The target was a bacterial ribonucleoside-diphosphate reductase.

Target sequence: MYNEVNSIHDKDHFEMELTEDIMRADFSTDTPEGIQKFLKNLIGFYIIMEGIFFYSGFVMILSFNRQNKLSGIGEQFQYILRDETIHLNFGIDLINGIKEENSEIWTAEFQEEMTALIKHAVELEVCYAEDCLPRGILGLTAPMFREYVQFIANRRLERIGLTAQYPGAKNPFPWMSETIDLGKEKNFFETRVNEYQSASNLTW

Starting nanobody, numbered sequentially along the chain: QVQLVESGGGLVQPRGSLRLSCAASGFTSRPIYDSWYRQAPGKEREMVSTIERISGEPNYSDSVKGRFTISRDNAKNTVYLHMNSLKPEDTAVYYCNAFTILDNPWGQGTQVTVSS

All structures and binding changes described here were predicted by computer, not measured.

Variant 1 combined R30E in CDR1 with S55K in CDR2. Binder Arg30 had formed a salt bridge with target Asp10, and Ser55 had packed against target Glu123. The predicted effect was neutral, and the starting design remained the parent. Glu30 lost the bridge and only grazed target Glu17, while Lys55 still met Glu123. A positive charge near that glutamate may have offset the loss.

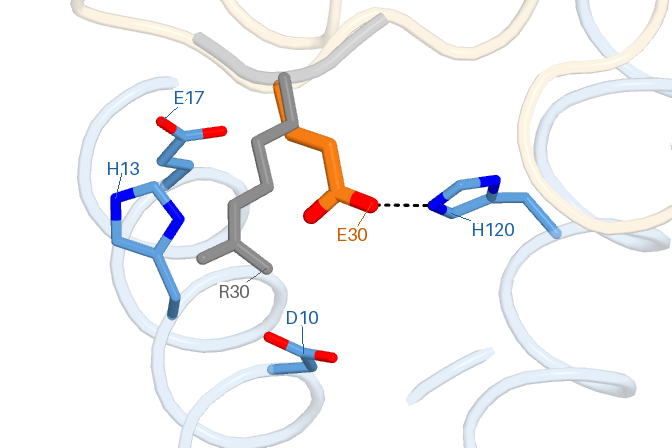
R30E near target Asp10, His13, Glu17 and His120, with the old side chain gray, the new one orange and target residues blue. Only one of the repeated predictions is pictured each time, with dashes for its possible hydrogen bonds; the description keeps to bonds found in a majority of the models.

Variant 2 carried S29E in CDR1 and E57P in CDR2, replacing a hydrogen bond to target Glu17 and a salt bridge to target Lys119, respectively. It was a poorer predicted binder than the parent. Glu29 hydrogen-bonded to target His13 but lay near the like-charged Glu17, Pro57 made no stable contact, and binder Arg30 lost Asp10. These electrostatic costs probably outweighed new contacts from binder Tyr33 and Glu52.

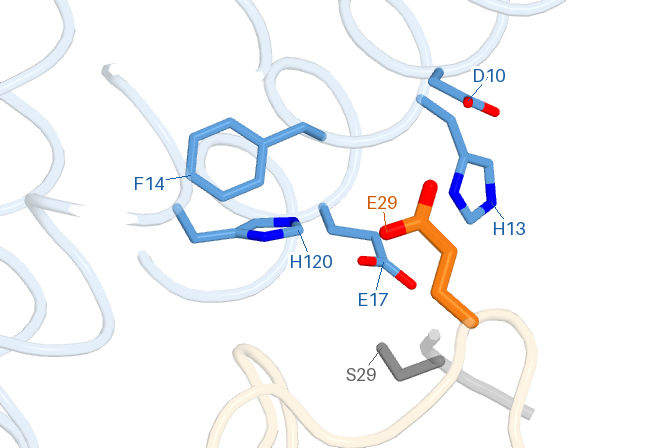
S29E with target Asp10, His13, Phe14, Glu17 and His120.

Variant 3 enlarged a CDR1 residue that rested on target Ala116, through Y33W alone. The mutation was predicted to impair binding. Trp33 touched the same alanine and gained nothing, so the contacts did not explain the decline, although a larger rigid ring may have fitted this helix less well.

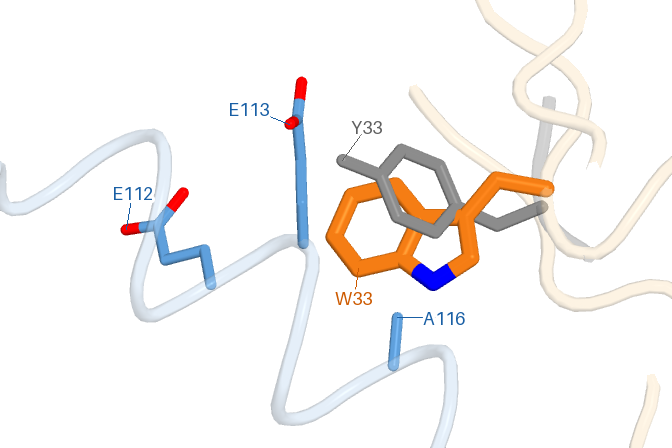
Y33W with target Glu112, Glu113 and Ala116.

Variant 4 introduced F99I and I101L in CDR3. Binder Phe99 had packed on target Glu113, while Ile101 had contacted target Phe14, Glu17, Leu18 and Asp21 and made a backbone hydrogen bond to Lys40. The variant was predicted to bind worse. Ile99 kept Glu113, but Leu101 lost Asp21 and binder Ile32 left target Ala116. Altered packing may have cost more than was gained from a new salt bridge between framework Arg45 and target Glu109.

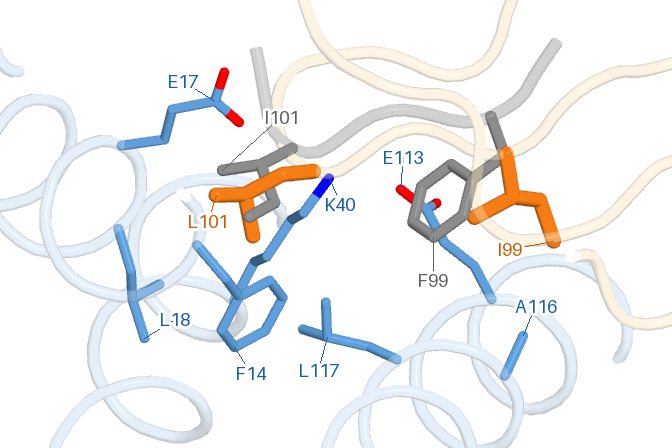
F99I and I101L with target Phe14, Glu17, Leu18, Lys40 and Glu113.

Variant 5 placed threonine at both the Glu17-bonded Ser29 and the broadly packed Ile101 (S29T, I101T). The predicted effect was negative. Thr29 merely packed on target Glu17, and Thr101 hydrogen-bonded to it but lost Leu18 and Asp21. A smaller, polar side chain probably covered the hydrophobic patch at target Phe14 and Leu18 less well.

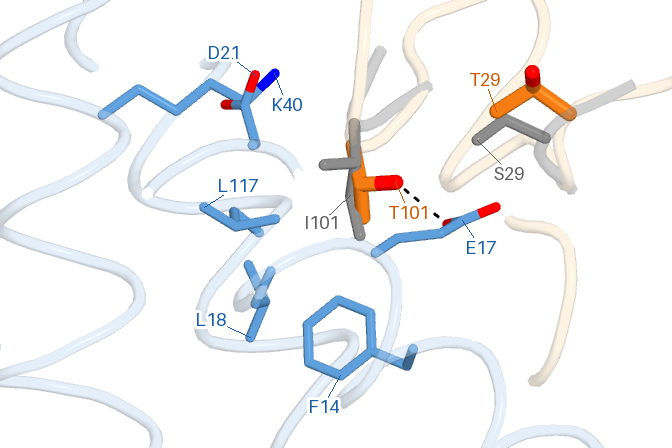
S29T and I101T with target Phe14, Glu17, Leu18 and Asp21.

Variant 6 paired F99I with L102I in CDR3, where Phe99 had touched target Glu113 and Leu102 had lain against target Glu20 and Asp21. Predicted binding was essentially unchanged, and the parent was retained. Ile99 added target Ala116 as binder Ile32 left it, and Ile102 gave up Glu20 while making backbone hydrogen bonds to target Lys37 and Lys40. Gains and losses apparently balanced.

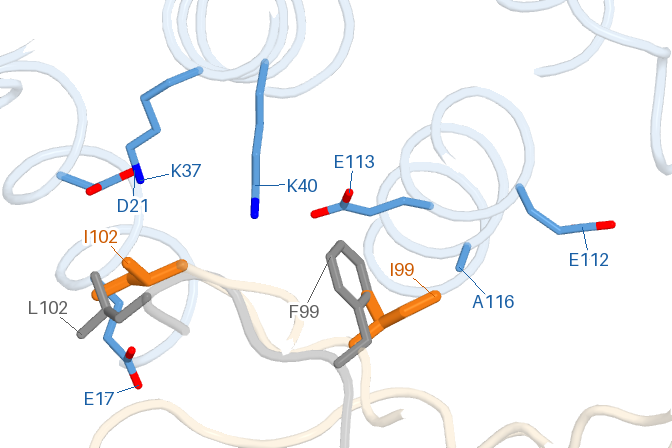
F99I and L102I with target Asp21, Lys37, Lys40, Glu113 and Ala116.

Variant 7 combined Y33R with I54L. Binder Tyr33 had contacted target Ala116, and Ile54 in CDR2 had packed on target His120, Glu123 and Leu124. This was a better predicted binder and became the parent. Arg33 kept Ala116 and reached target Glu112 with a salt bridge, while Leu54 preserved the isoleucine's contacts. The longer reach at position 33 plausibly outweighed a lost bridge between binder Glu52 and target Lys119, although neither mutation was tested alone.

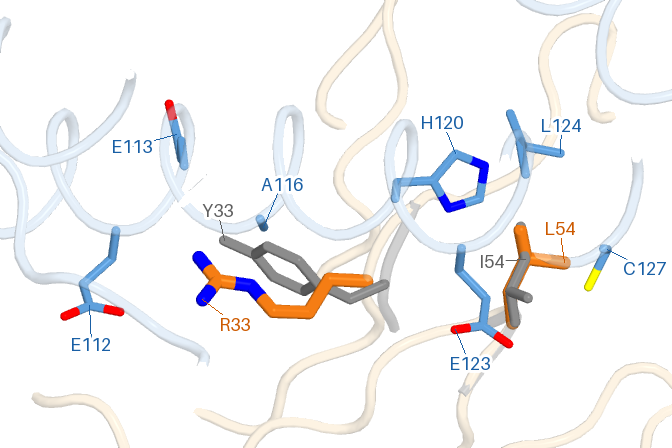
Y33R and I54L with target Glu112, Ala116, His120, Glu123 and Leu124.

Variant 8 carried I101L and N104L in CDR3. Ile101 had packed on target Phe14, Glu17, Leu18 and Asp21, and Asn104 had hydrogen-bonded to target Glu113. Together the mutations were predicted to diminish binding. Leu101 again lost Asp21, and Leu104, which cannot donate a side-chain hydrogen bond, scarcely reached Glu113. Either loss could have been responsible.

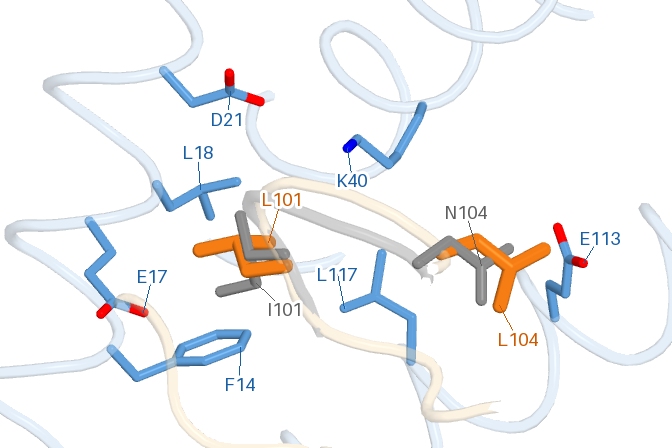
I101L and N104L with target Phe14, Glu17, Leu18, Asp21 and Glu113.

Variant 9 made the single mutation L102R, at the leucine lying against target Glu20 and Asp21. It was predicted to boost binding and was carried forward. Arg102 formed salt bridges with target Glu17 and Glu20, and binder Arg30 gained contacts with target Phe14 and His120. A positive charge probably suited this acidic helix, despite the nearby target Arg24 and the withdrawal of binder Ile101 from Leu18 and Asp21.

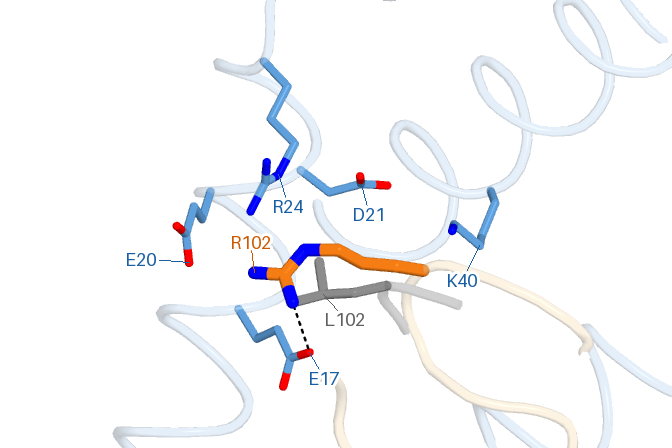
L102R with target Glu17, Glu20, Asp21 and Arg24.

Variant 10 introduced S29D and S55N, at serines that had hydrogen-bonded to target Glu17 and packed on target Glu123, respectively. It was predicted to bind worse than the new parent. Asp29 set a negative charge against Glu17, Asn55 hardly touched Glu123, and binder Arg30 lost Phe14 and His120. Repulsion may have unsettled CDR1.

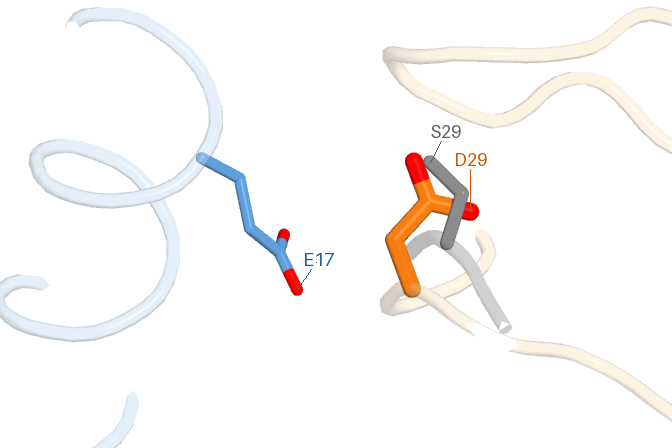
S29D with target Glu17.

Variant 11 altered adjacent CDR1 residues through P31K and I32L. Pro31 had only brushed target His120, whereas Ile32 had packed on target Ala116, Leu117 and His120. The predicted effect was strongly negative. Lys31 remained peripheral, Leu32 exchanged Ala116 for Phe14, and binder Arg30 lost Phe14 and His120. Removing the rigid proline or moving the branch point at position 32 may have reshaped the loop.

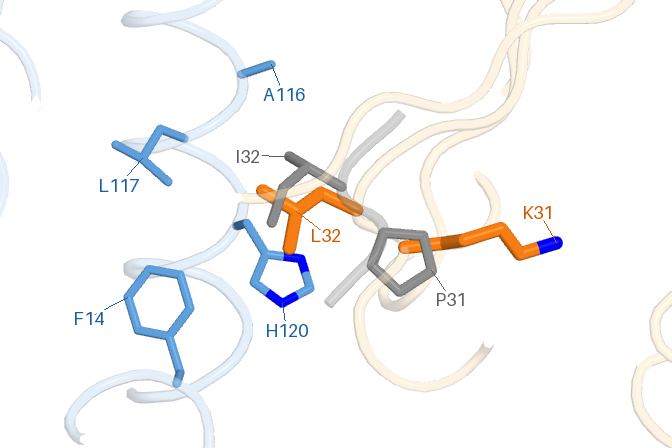
P31K and I32L with target Phe14, Ala116, Leu117 and His120.

Variant 12 combined D34I, at a CDR1 residue without stable target contact, with N104R, at the asparagine bonded to target Glu113. It was a much poorer predicted binder. Ile34 stayed clear of the target and Arg104 formed a salt bridge with Glu113, but binder Arg30 lost Phe14 and its hydrogen bonds to Glu17 and His120. The contacts at the mutated sites did not account for so large a decline.

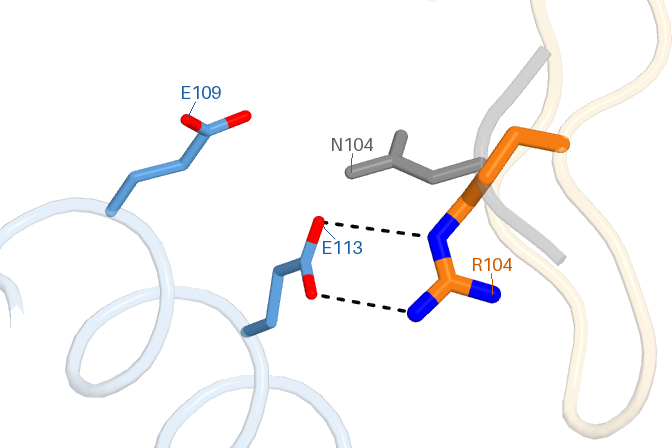
N104R with target Glu109 and Glu113.

Variant 13 carried I32S and I101W. Binder Ile32 had packed on target Ala116, Leu117 and His120, and Ile101 on target Phe14 and Glu17. The pair was predicted to impair binding severely. Trp101 spread onto target Leu18, Lys40, Gly44 and Leu117 and hydrogen-bonded to Asp21, but Ser32 kept only His120 and binder Arg30 lost the same contacts as in variant 12. Lost hydrophobic packing at position 32, crowding by the tryptophan, or both may have been responsible.

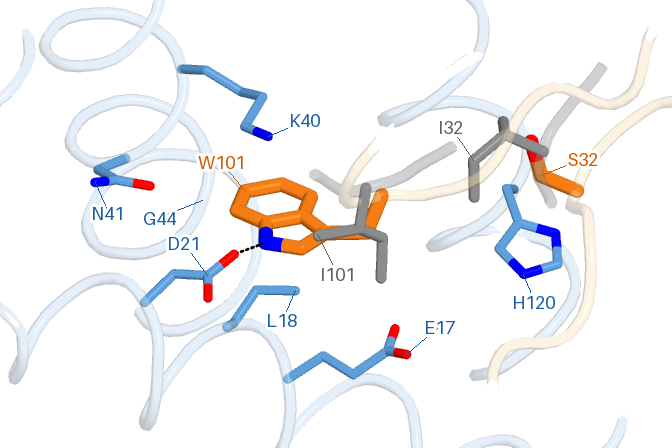
I32S and I101W with target Glu17, Leu18, Asp21, Lys40, Gly44 and His120.

Variant 14 introduced S55W and E57A in CDR2, where Ser55 had touched target Glu123 and Glu57 had formed a salt bridge with target Lys119. The variant was predicted to bind far worse. It could not be placed reliably on the target, so its contacts were unknown. Added bulk and the removal of Lys119's charged partner were both plausible causes.

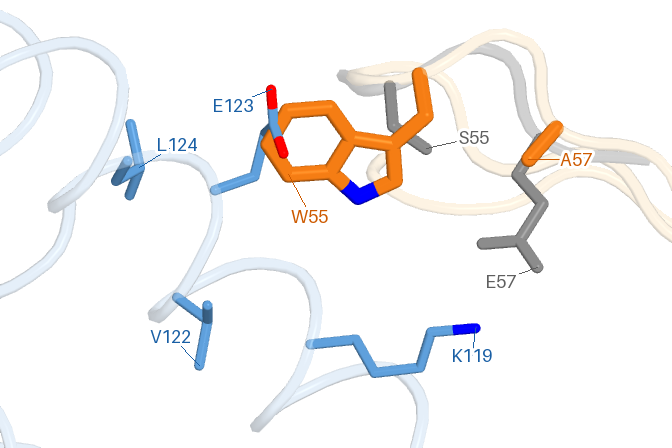
S55W and E57A, laid onto the parent's pose, with target Lys119, Val122, Glu123 and Leu124.

Variant 15 paired R33M with P58T. In the current parent, binder Arg33 packed only on target Ala116, without its earlier bridge to Glu112, and Pro58 in CDR2 had no stable contact. The mutations were predicted to improve binding, and this variant became the parent. Met33 packed along target Glu112, Glu113 and Ala116, framework Tyr37 reached target Glu109, and binder Glu52 regained its bridge to Lys119, although a few contacts elsewhere lapsed. Flexible methionine probably fitted the helix surface well, but an indirect effect of Thr58, which remained off the interface, could not be excluded.

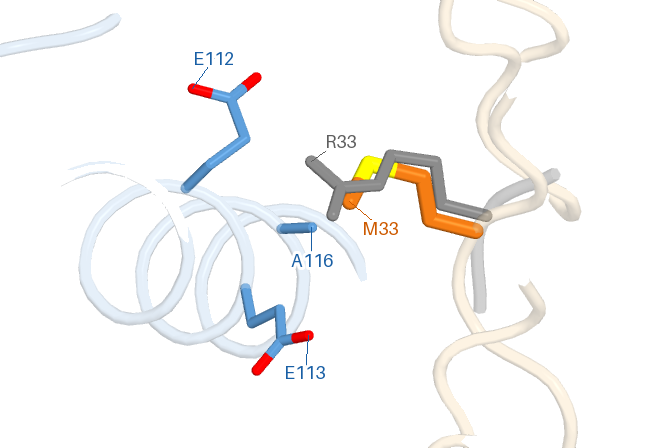
R33M with target Glu112, Glu113 and Ala116.

Variant 16 combined S29D with I101L. Binder Ser29 now only grazed target Glu17, while Ile101 packed on target Phe14, Glu17 and Leu18. The predicted effect was negative. Leu101 kept those contacts, but Asp29 again lay near Glu17, and binder Arg30 shifted from Asp10 and His120 toward His13 and a salt bridge with Glu17. The added negative charge may have disturbed this network.

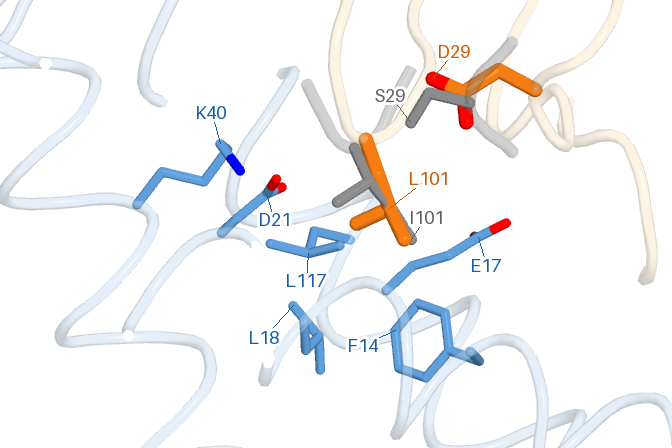
S29D and I101L with target Phe14, Glu17, Leu18 and Lys40.

The best design overall was variant 15, which differed from the start by Y33M, I54L, P58T and L102R. It was a far better predicted binder than the starting nanobody, and its interface was modelled with confidence.

Final sequence: QVQLVESGGGLVQPRGSLRLSCAASGFTSRPIMDSWYRQAPGKEREMVSTIERLSGETNYSDSVKGRFTISRDNAKNTVYLHMNSLKPEDTAVYYCNAFTIRDNPWGQGTQVTVSS

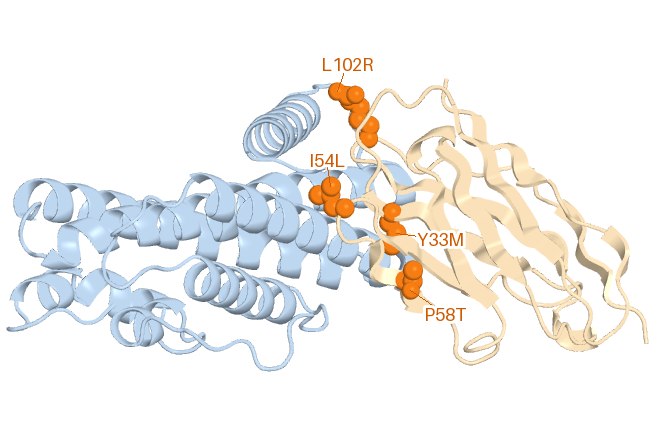
The final complex, with the target pale blue, the binder pale orange and side chains that differ from the start shown as orange spheres.

Overall, the predictions favored hydrophobic packing on the target's helices, flanked by complementary charges. Binder Ile32 covered target Ala116, Leu117 and His120, Ile101 covered Phe14 and Leu18 while bonding to Lys40 through its backbone, Leu54 lay on His120 and Leu124, and Phe99 met Glu113, Met114 and Leu117. Position 33 appeared to prefer a long, flexible side chain such as methionine to an aromatic ring. Among polar binder residues, Glu52 and Glu57 paired with target Lys119, Asn104 bonded to Glu113, and Arg30 linked Asp10 to His120, although one variant tolerated its replacement. Arginine at 102, beside the target's acidic Glu17 and Glu20, was the only gain traced to a single mutation, but its salt bridges were not retained in the final model.

The predictions disfavored tryptophan at binder position 33. They also argued against an acidic residue at 29 near target Glu17, and against replacing Ile32, Glu57, Ile101 or Asn104, though each of these was tested only alongside another mutation.